# Antibody mutations against a Bacteroides DUF4248 protein

The target is a DUF4248 domain-containing protein from Bacteroides.

Target sequence: MEEKFKPKSYSKTELSRKYNPHLCDRSAQRTLMKWIEHNKELSEQLICTGFSKMDRLFTPRQVQLIVSFLGEP

Starting antibody Fv, numbered sequentially along each chain: VH: QVQLQESGPGLVAPSQSLSITCTVSGFSLTINNINWVRQPPGKGLEWLGMINSLDYTFYNSALKSRLSISKDNSKSQVFLKMNSLHTDDTARYYCARLKRQPLHYWGQGTTVTVSS VL: DIVLTQSPASLSASVGETVTITCRASGNLYDMLAWYQQKQGKSPQLLVYYGSRRADGVPSRFSGSGSGTQYSLKINSLQPDDFGSYYCQHFSSSKTFGGGTKLEIK

Backbone model:
């Protein structure tokens, strides 16, 4: 069975909407960033990739890390 | 459709090892995590561990020395191994998949009895 | 590791009543708390996640609330199909479960 989510580069907005499709963009982004912040192992591994809260995009590597901890959106 | 199905030995003697296979369909293990949960008869749920899409493993700290989780992405299979079984390890063993963090998709579970 | 304490451990109630089950945590969960229903002989089913969001297809008579270290699941207008066990879970890397609450319908 072919899977529908593809681990590529996403903007914070795009990925946040996939995780919280019923929230507005700002709330969806805040929620995803809150989940990342309170998952210590994910946060630490994202920092190791050079991630900054000011970045607008997640790289494919960062998307794989997020999905590897939070599951497929 | 997303499916998970556990296959295990049924009956195992104490001090031996348990091996259970979770076969999945409708999604890829290259981007999804599989969690293992067990439930002794008449008792609550206990999380055992997880293997993530990048092959990292995480274990319940109380059981870590006895557990090993591995997978084969090409076969869509995840494997749970538990060593040095006790009768207290008698339980129904489930595999489950995350969606948006909580365990949204569960297999039917497989019962393992540890008895002489 | 965070310890979750559910109460009550068991509960009997009549159809049409409203019941509340609680989950107390040894530390702040930051709303990363789920509720599951398990009917006898079946796999657990997700009811509520992030403390208060209902999963798809879950009737509105199920509601979650709380924050910090204390969370509750409320079941309004209890139906015969609601009997079974209920579990809270902190969905962190350790995925800790509460001890469960058995709900019996009279």
């Amino acid at each position: 069975m072919e899977e529908k989510f593809k681990p590529k580069s996403y903007s914070k907005t795009e990925l946040s909407r996939k995780y919280n499709p019923h929230l507005c963009d700002r709330s969806a982004q805040r929620t995803l960033m809150k989940w990342i912040e309170h998952n210590k192992e994910l946060s630490e591994q994202l920092i190791c990739t050079g991630f900054s809260k000011m970045d607008r995009l997640f790289t494919p590597r960062q998307v794989q890390l997020i999905v590897s901890f939070l599951g497929e959106p | 459709q997303v499916q998970l199905q556990e296959s295990g030995p049924g009956l195992v003697a104490p001090s031996q090892s348990l091996s259970i296979t979770c076969t999945v369909s409708g999604f890829s293990l290259t981007i999804n995590n599989i969690n293992w949960v067990r439930q002794p008869p008449g008792k609550g749920l206990e999380w055992l561990g997880m293997i993530n899409s990048l092959d990292y493993t995480f274990y319940n700290s109380a059981l870590k020395s006895r557990l090993s989780i591995s997978k084969d992405n090409s076969k869509s299979q995840v494997f749970l191994k538990m060593n040095s079984l006790h009768t207290d390890d008698t339980a129904r063993y489930y595999c489950a998949r995350l969606k948006r963090q909580p365990l949204h998709y569960w297999g039917q579970g497989t019962t393992v009895t540890v008895s002489s | 590791d965070i310890v979750l304490t559910q109460s009550p451990a068991s509960l009997s109630a009549s159809v049409g009543e409203t019941v509340t089950i609680t989950c107390r945590a040894s530390g702040n969960l930051y709303d990363m708390l789920a509720w599951y229903q398990q009917k006898q002989g079946k796999s657990p089913q997700l009811l509520v996640y992030y403390g208060s969001r209902r999963a798809d297809g879950v009737p509105s008579r199920f509601s979650g609330s709380g924050s910090g270290t204390q969370y509750s699941l409320k079941i309004n207008s209890l139906q015969p199909d609601d009997f079974g066990s209920y579990y809270c879970q902190h969905f962190s890397s350790s995925k800790t479960f509460g001890g469960g609450t058995k709900l019996e319908i009279k």

Nothing here was measured: all structures and effects on binding are a model's predictions.

## VL L29I/M32F

Under VL L29I/M32F, predicted affinity for the target goes up. In CDR-L1, VL M32 rests against target H38, whereas phenylalanine also reaches W35, and a flat ring plausibly suits these aromatic neighbours. VL 29 makes no steady contact with either side chain, though an indirect contribution remains possible. This variant becomes the baseline.

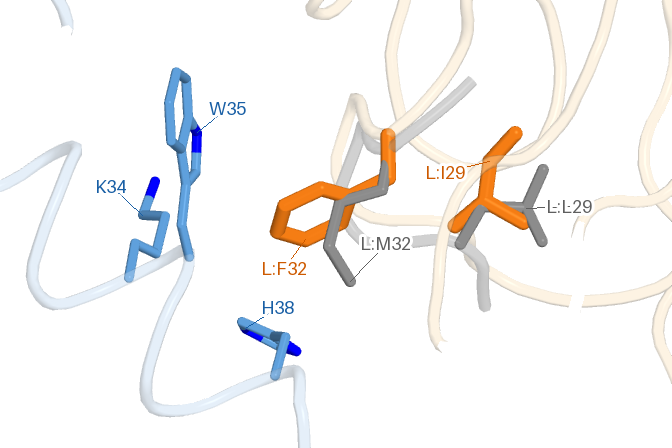
VL L29I/M32F near target K34, W35 and H38, with old side chains gray, new ones orange and target residues blue. Only one of the repeated predictions is pictured each time, with dashes for its possible hydrogen bonds; the text goes by what most predictions agree on, which may be fewer bonds.

## VH Y56I/Q101V and VL F32I/Y50R

The VH Y56I/Q101V plus VL F32I/Y50R variant shows much poorer predicted binding. VH 56 loses its hydrogen bond to target Q45 and its packing on F69, while VH 101 lets go of W35 and L70. VL 32 loses target H38, and VL 50 trades T31 for a hydrogen bond to N20. The combined loss of packing probably outweighs that bond, and the baseline stays.

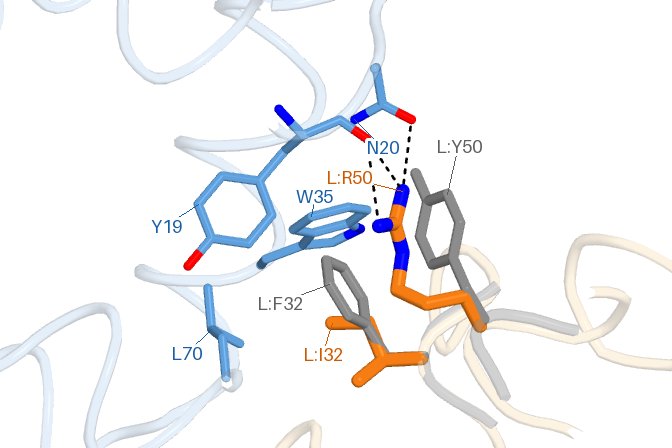
VL F32I/Y50R near target N20 and W35, with the old binder laid onto the new pose.

## VL F32E

One would expect VL F32E, compared with the baseline, to bind far more weakly. The model finds no reliable pose, so the new contacts are unknown. Glutamate replaces the ring lying against target W35 and H38, and burying a charge there is probably costly. Phenylalanine stays.

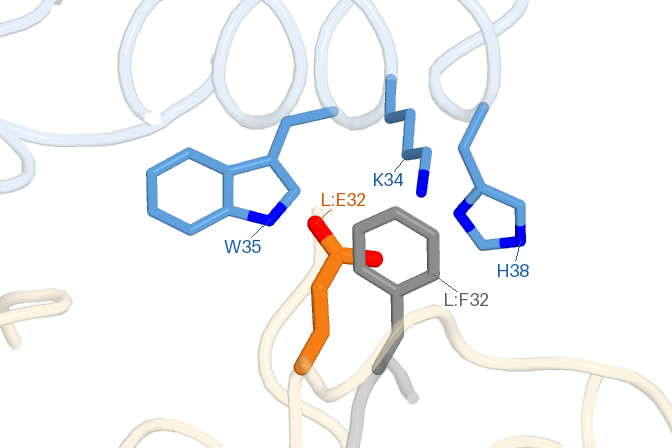
VL F32E beside target K34, W35 and H38.

## VH R100Y

As a variant of the baseline, VH R100Y is predicted to be a much weaker binder. This CDR-H3 arginine lies along target Y19, P21 and P73 and hydrogen-bonds to the K18 backbone. With tyrosine, the complex cannot be placed confidently. A rigid ring may be unable to follow the path of a long, flexible side chain, and arginine is retained.

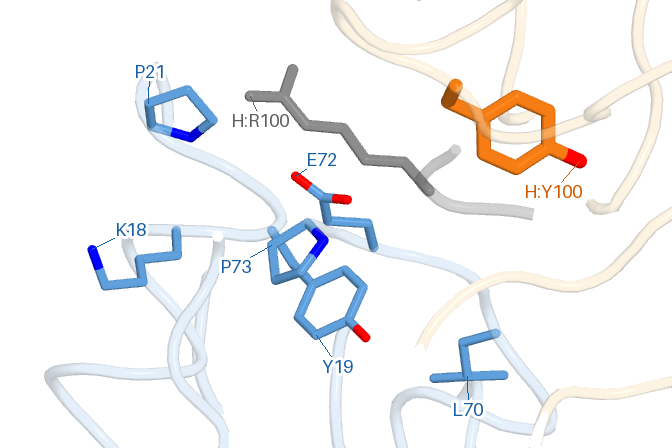
VH R100Y laid onto the earlier pose, near target K18, Y19, P21 and P73.

## VH N32Y

With VH N32Y, predicted binding drops sharply. The CDR-H1 asparagine hydrogen-bonds to target E72, and the tyrosine variant has no dependable pose. Tyrosine can also donate a hydrogen bond, but its bulk and reach probably fit this spot poorly. The baseline is unchanged.

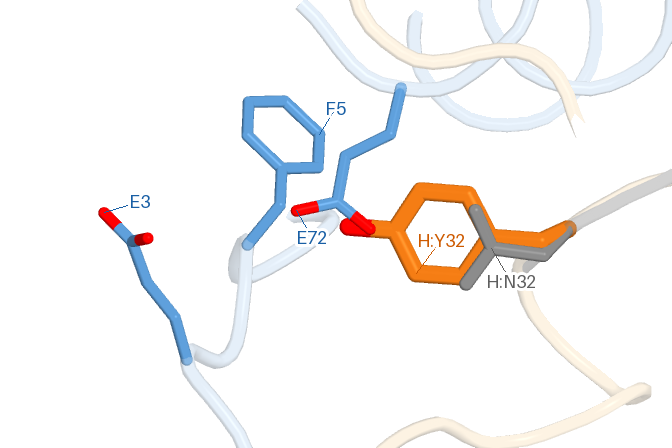
VH N32Y laid onto the earlier pose, near target E3, F5 and E72.

## VH S53G

Under VH S53G, predicted affinity rises substantially. Serine and glycine alike only graze target S68 from CDR-H2, so direct contact does not explain the gain. Elsewhere, VH N32 gains packing on target E72 and VH L98 on L70, while VH N52 loses a hydrogen bond to the S68 backbone. Glycine permits backbone angles that other residues resist, which may let the loops settle better. This is the new baseline.

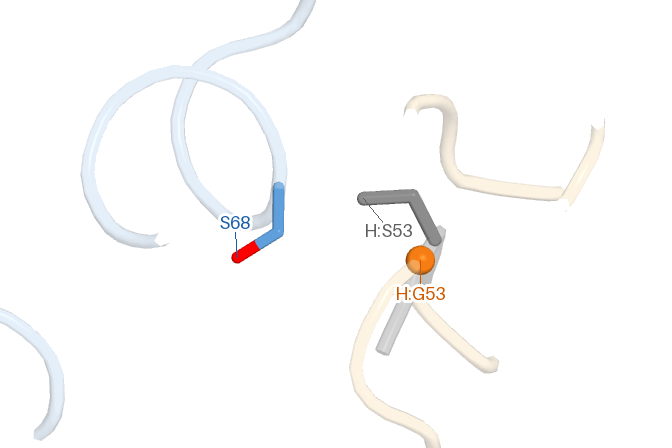
VH S53G beside target S68.

## VH L103M

The VH L103M variant shows essentially unchanged predicted binding. Neither side chain at this CDR-H3 position holds a steady contact with the target, so exchanging similar hydrophobic residues probably matters little. Leucine stays.

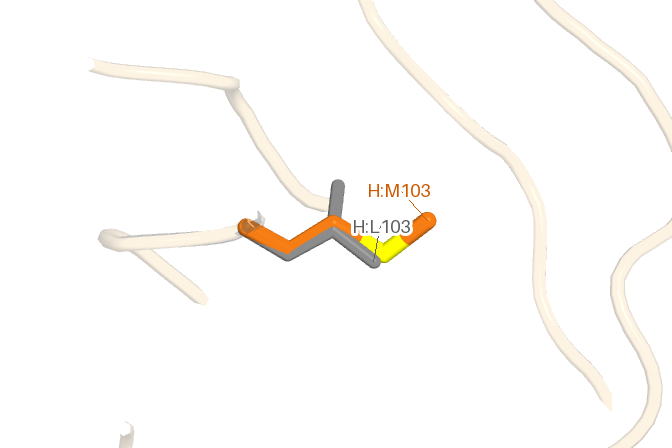
VH L103M, with no target residue close enough to draw.

## VH N52R/L98S

One would expect VH N52R/L98S to bind far more weakly than the baseline. VH N52 packs against and hydrogen-bonds to target S68, and VH L98 rests on L70. The variant yields no trustworthy pose. Arginine may crowd the first site, and serine may leave the second uncovered, but their effects cannot be separated. Neither is kept.

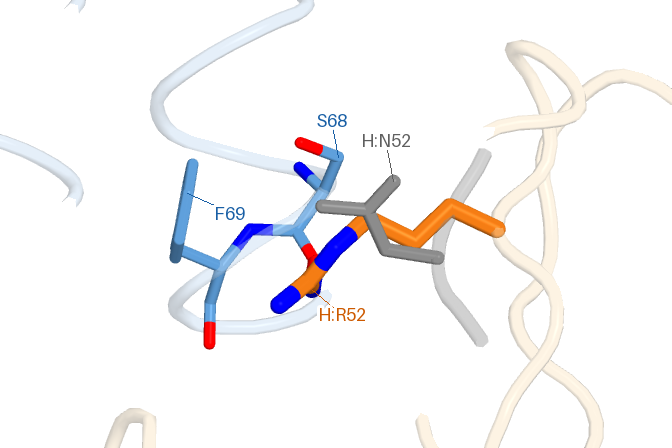
VH N52R beside target S68 and F69.

## VH N32K/N52D and VL Y49D/F91D

As a variant of the baseline, VH N32K/N52D with VL Y49D/F91D is a far weaker predicted binder, and its pose is uncertain. The VH mutations put charges in place of the neutral partners of target E72 and S68. VL Y49, in the framework, only brushes target W35, and VL F91 has no steady contact, but aspartates there could disturb the antibody's own packing. Any of these might be responsible, and all are dropped.

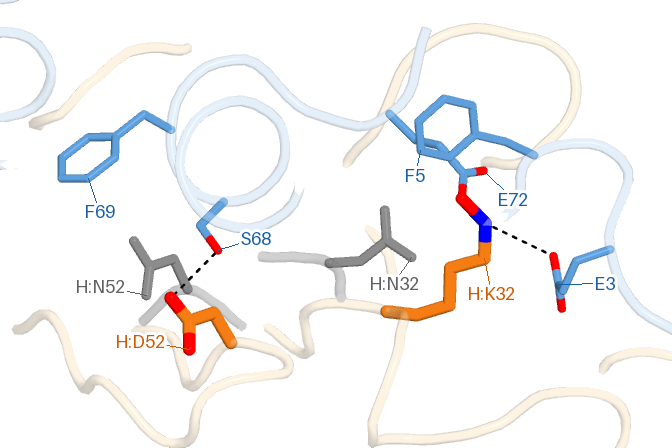
VH N32K/N52D near target S68, F69 and E72.

## VH F58L/H104Y and VL R53N/F91Y

With VH F58L/H104Y and VL R53N/F91Y, predicted binding goes up. VH 58 keeps target E41 but releases F69, and neighbouring VH Y56 shifts from Q45 to E41. VL 53 gives up its hydrogen bond to target N20, and VH R100 its bond to the K18 backbone. VH 104 and VL 91 have no steady target contact before or after. These changes, mostly losses, do not explain the improvement, and no single mutation can take credit. All carry forward into the baseline.

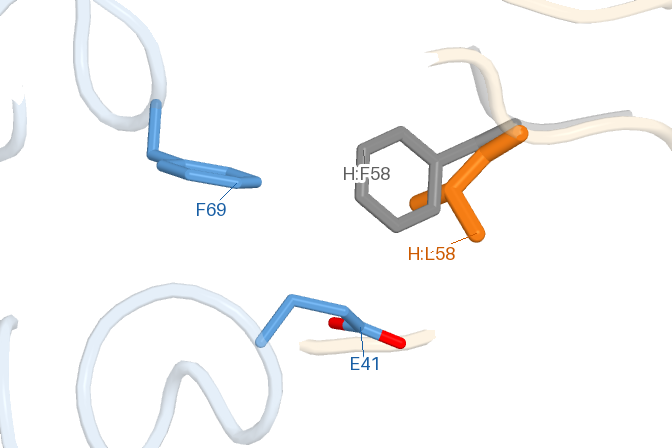
VH F58L beside target E41 and F69.

## VH Y56V/Q101T

Under VH Y56V/Q101T, predicted affinity holds about steady. Valine keeps target F69 but loses E41. Threonine preserves glutamine's packing on target W35 and L70 and its backbone hydrogen bond to L70. Valine at VH 101 lost those contacts despite having threonine's shape, so polarity may help, although the accompanying mutations differed. The baseline stands.

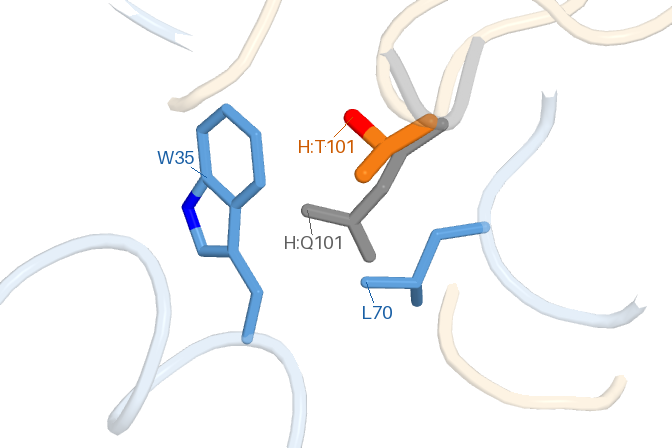
VH Q101T beside target W35 and L70.

## VH K99H and VL S93T

The VH K99H plus VL S93T variant shows about the same predicted binding. Histidine gives up lysine's salt bridge to target E2, but still packs on P73 and adds a hydrogen bond to the E72 backbone. The salt bridge therefore looks replaceable. VL 93 only skims target H38 either way. Neither mutation is adopted.

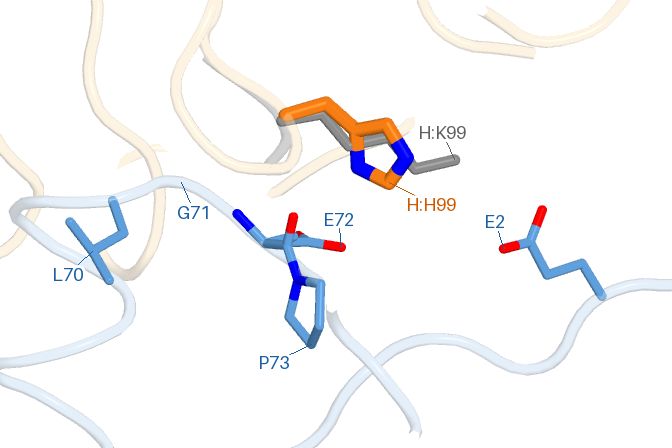
VH K99H near target E2, E72 and P73.

## VH G53D/Q101S

One would expect VH G53D/Q101S to bind more weakly than the baseline. Aspartate gains packing and a hydrogen bond at target S68, but VH L54 loses L65 and VH N32 loses its packing on E72. Serine at VH 101 keeps target W35 and the backbone bond to L70, yet no longer packs on L70. Losing glycine's freedom, shortening VH 101, or both could account for the decline. The baseline is kept.

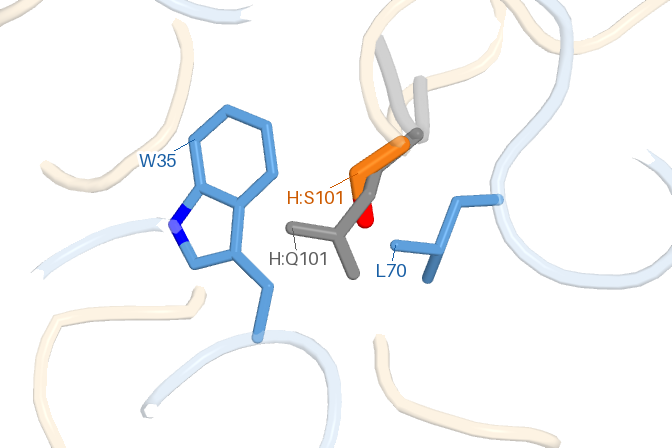
VH Q101S beside target W35 and L70.

## VH I31H and VL S93Q

As a variant of the baseline, VH I31H with VL S93Q is predicted to be a similarly effective binder. Histidine retains isoleucine's contact with target P7 and adds packing and a hydrogen bond at E72. Meanwhile, VL 93 loses its faint contact with target H38, and VH N52 its hydrogen bond to S68. Gains and losses may cancel, and the baseline remains.

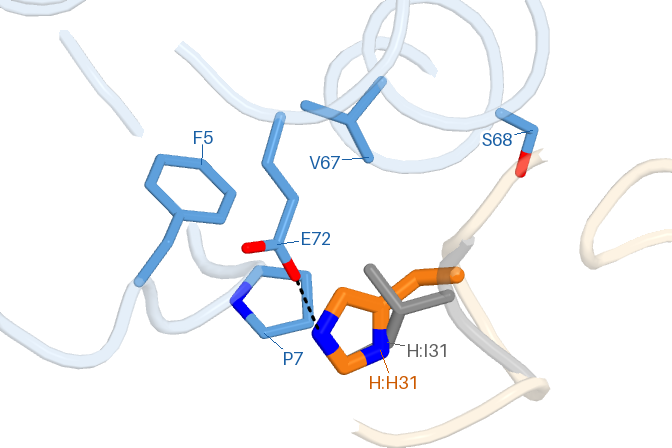
VH I31H near target P7 and E72.

## VH N32K/K99R/R100W and VL Y49L

With VH N32K/K99R/R100W and VL Y49L, predicted binding falls steeply. VH K32 forms a salt bridge with target E72, while VH R99 trades the E2 bridge for contacts with E72 and P73. VH W100 keeps target P73 and the backbone bond to E72 but loses Y19, P21 and W35. VL 49 loses its light touch on target W35. Given the result for VH R100Y, the ring at VH 100 is a reasonable suspect, though its effect is not isolated. None is carried forward.

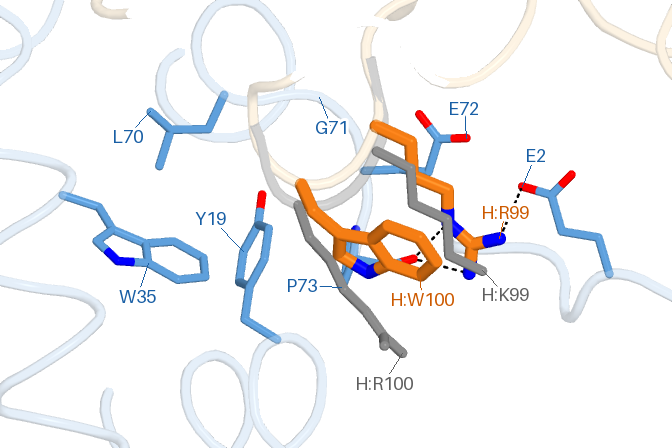
VH K99R/R100W near target Y19, W35, E72 and P73.

## VL S93W

Under VL S93W, predicted affinity stays about level. Even tryptophan makes only glancing contact with target H38, suggesting that this CDR-L3 position has little to grip. VH K99 loses its salt bridge to target E2, again without evident cost. Serine stays.

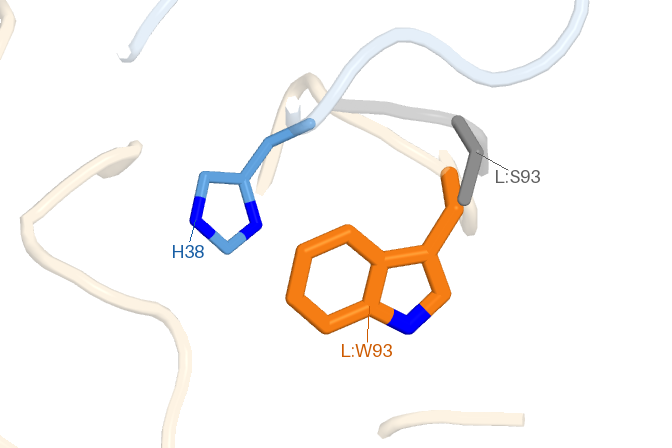
VL S93W beside target H38.

## The resulting design

The best design carries VH S53G/F58L/H104Y and VL L29I/M32F/R53N/F91Y. Its modelled interface is confident, and it is predicted to bind far better than the starting antibody.

Final sequence: VH: QVQLQESGPGLVAPSQSLSITCTVSGFSLTINNINWVRQPPGKGLEWLGMINGLDYTLYNSALKSRLSISKDNSKSQVFLKMNSLHTDDTARYYCARLKRQPLYYWGQGTTVTVSS VL: DIVLTQSPASLSASVGETVTITCRASGNIYDFLAWYQQKQGKSPQLLVYYGSNRADGVPSRFSGSGSGTQYSLKINSLQPDDFGSYYCQHYSSSKTFGGGTKLEIK

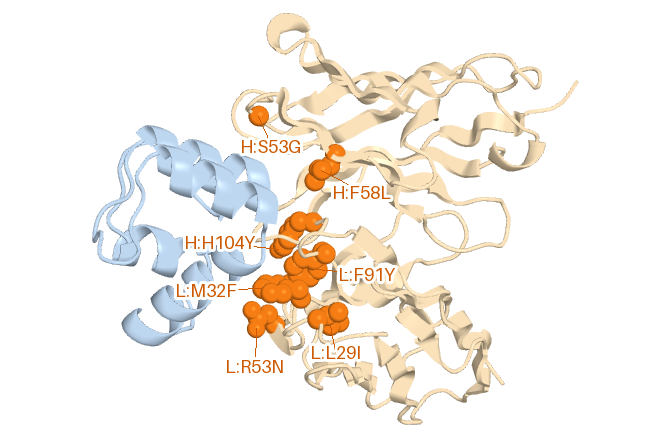
The final complex, with the target pale blue, the binder pale orange and side chains that differ from the start as orange spheres.

## What this target wants from a binder

The predictions favor aromatic cover for the target's W35 and H38, supplied by VL Y30, F32 and Y50. In CDR-H3, they favor a long, flexible arginine at VH 100, spanning target Y19, P21, W35 and P73. VH L98 provides hydrophobic contact with target L70. At VH 101, glutamine or threonine can pack on target W35 and L70 while preserving the backbone hydrogen bond.

Around target E72 and S68, the predictions favor compact, neutral asparagines at VH 32 and 52, although the evidence for VH 52 comes only from combined mutations. Glycine is preferred at VH 53, beside VH L54, which covers target Q64, L65 and S68. VH M50, Y56 and L58 complete the contact with target F69 and E41. VH 31, VH 99, VH 103 and VL 93 appear more tolerant.

The predictions argue against a negative charge at VL 32, rings at VH 100 and long or bulky side chains at VH 32. They also discourage giving up broad packing for a new hydrogen bond or salt bridge.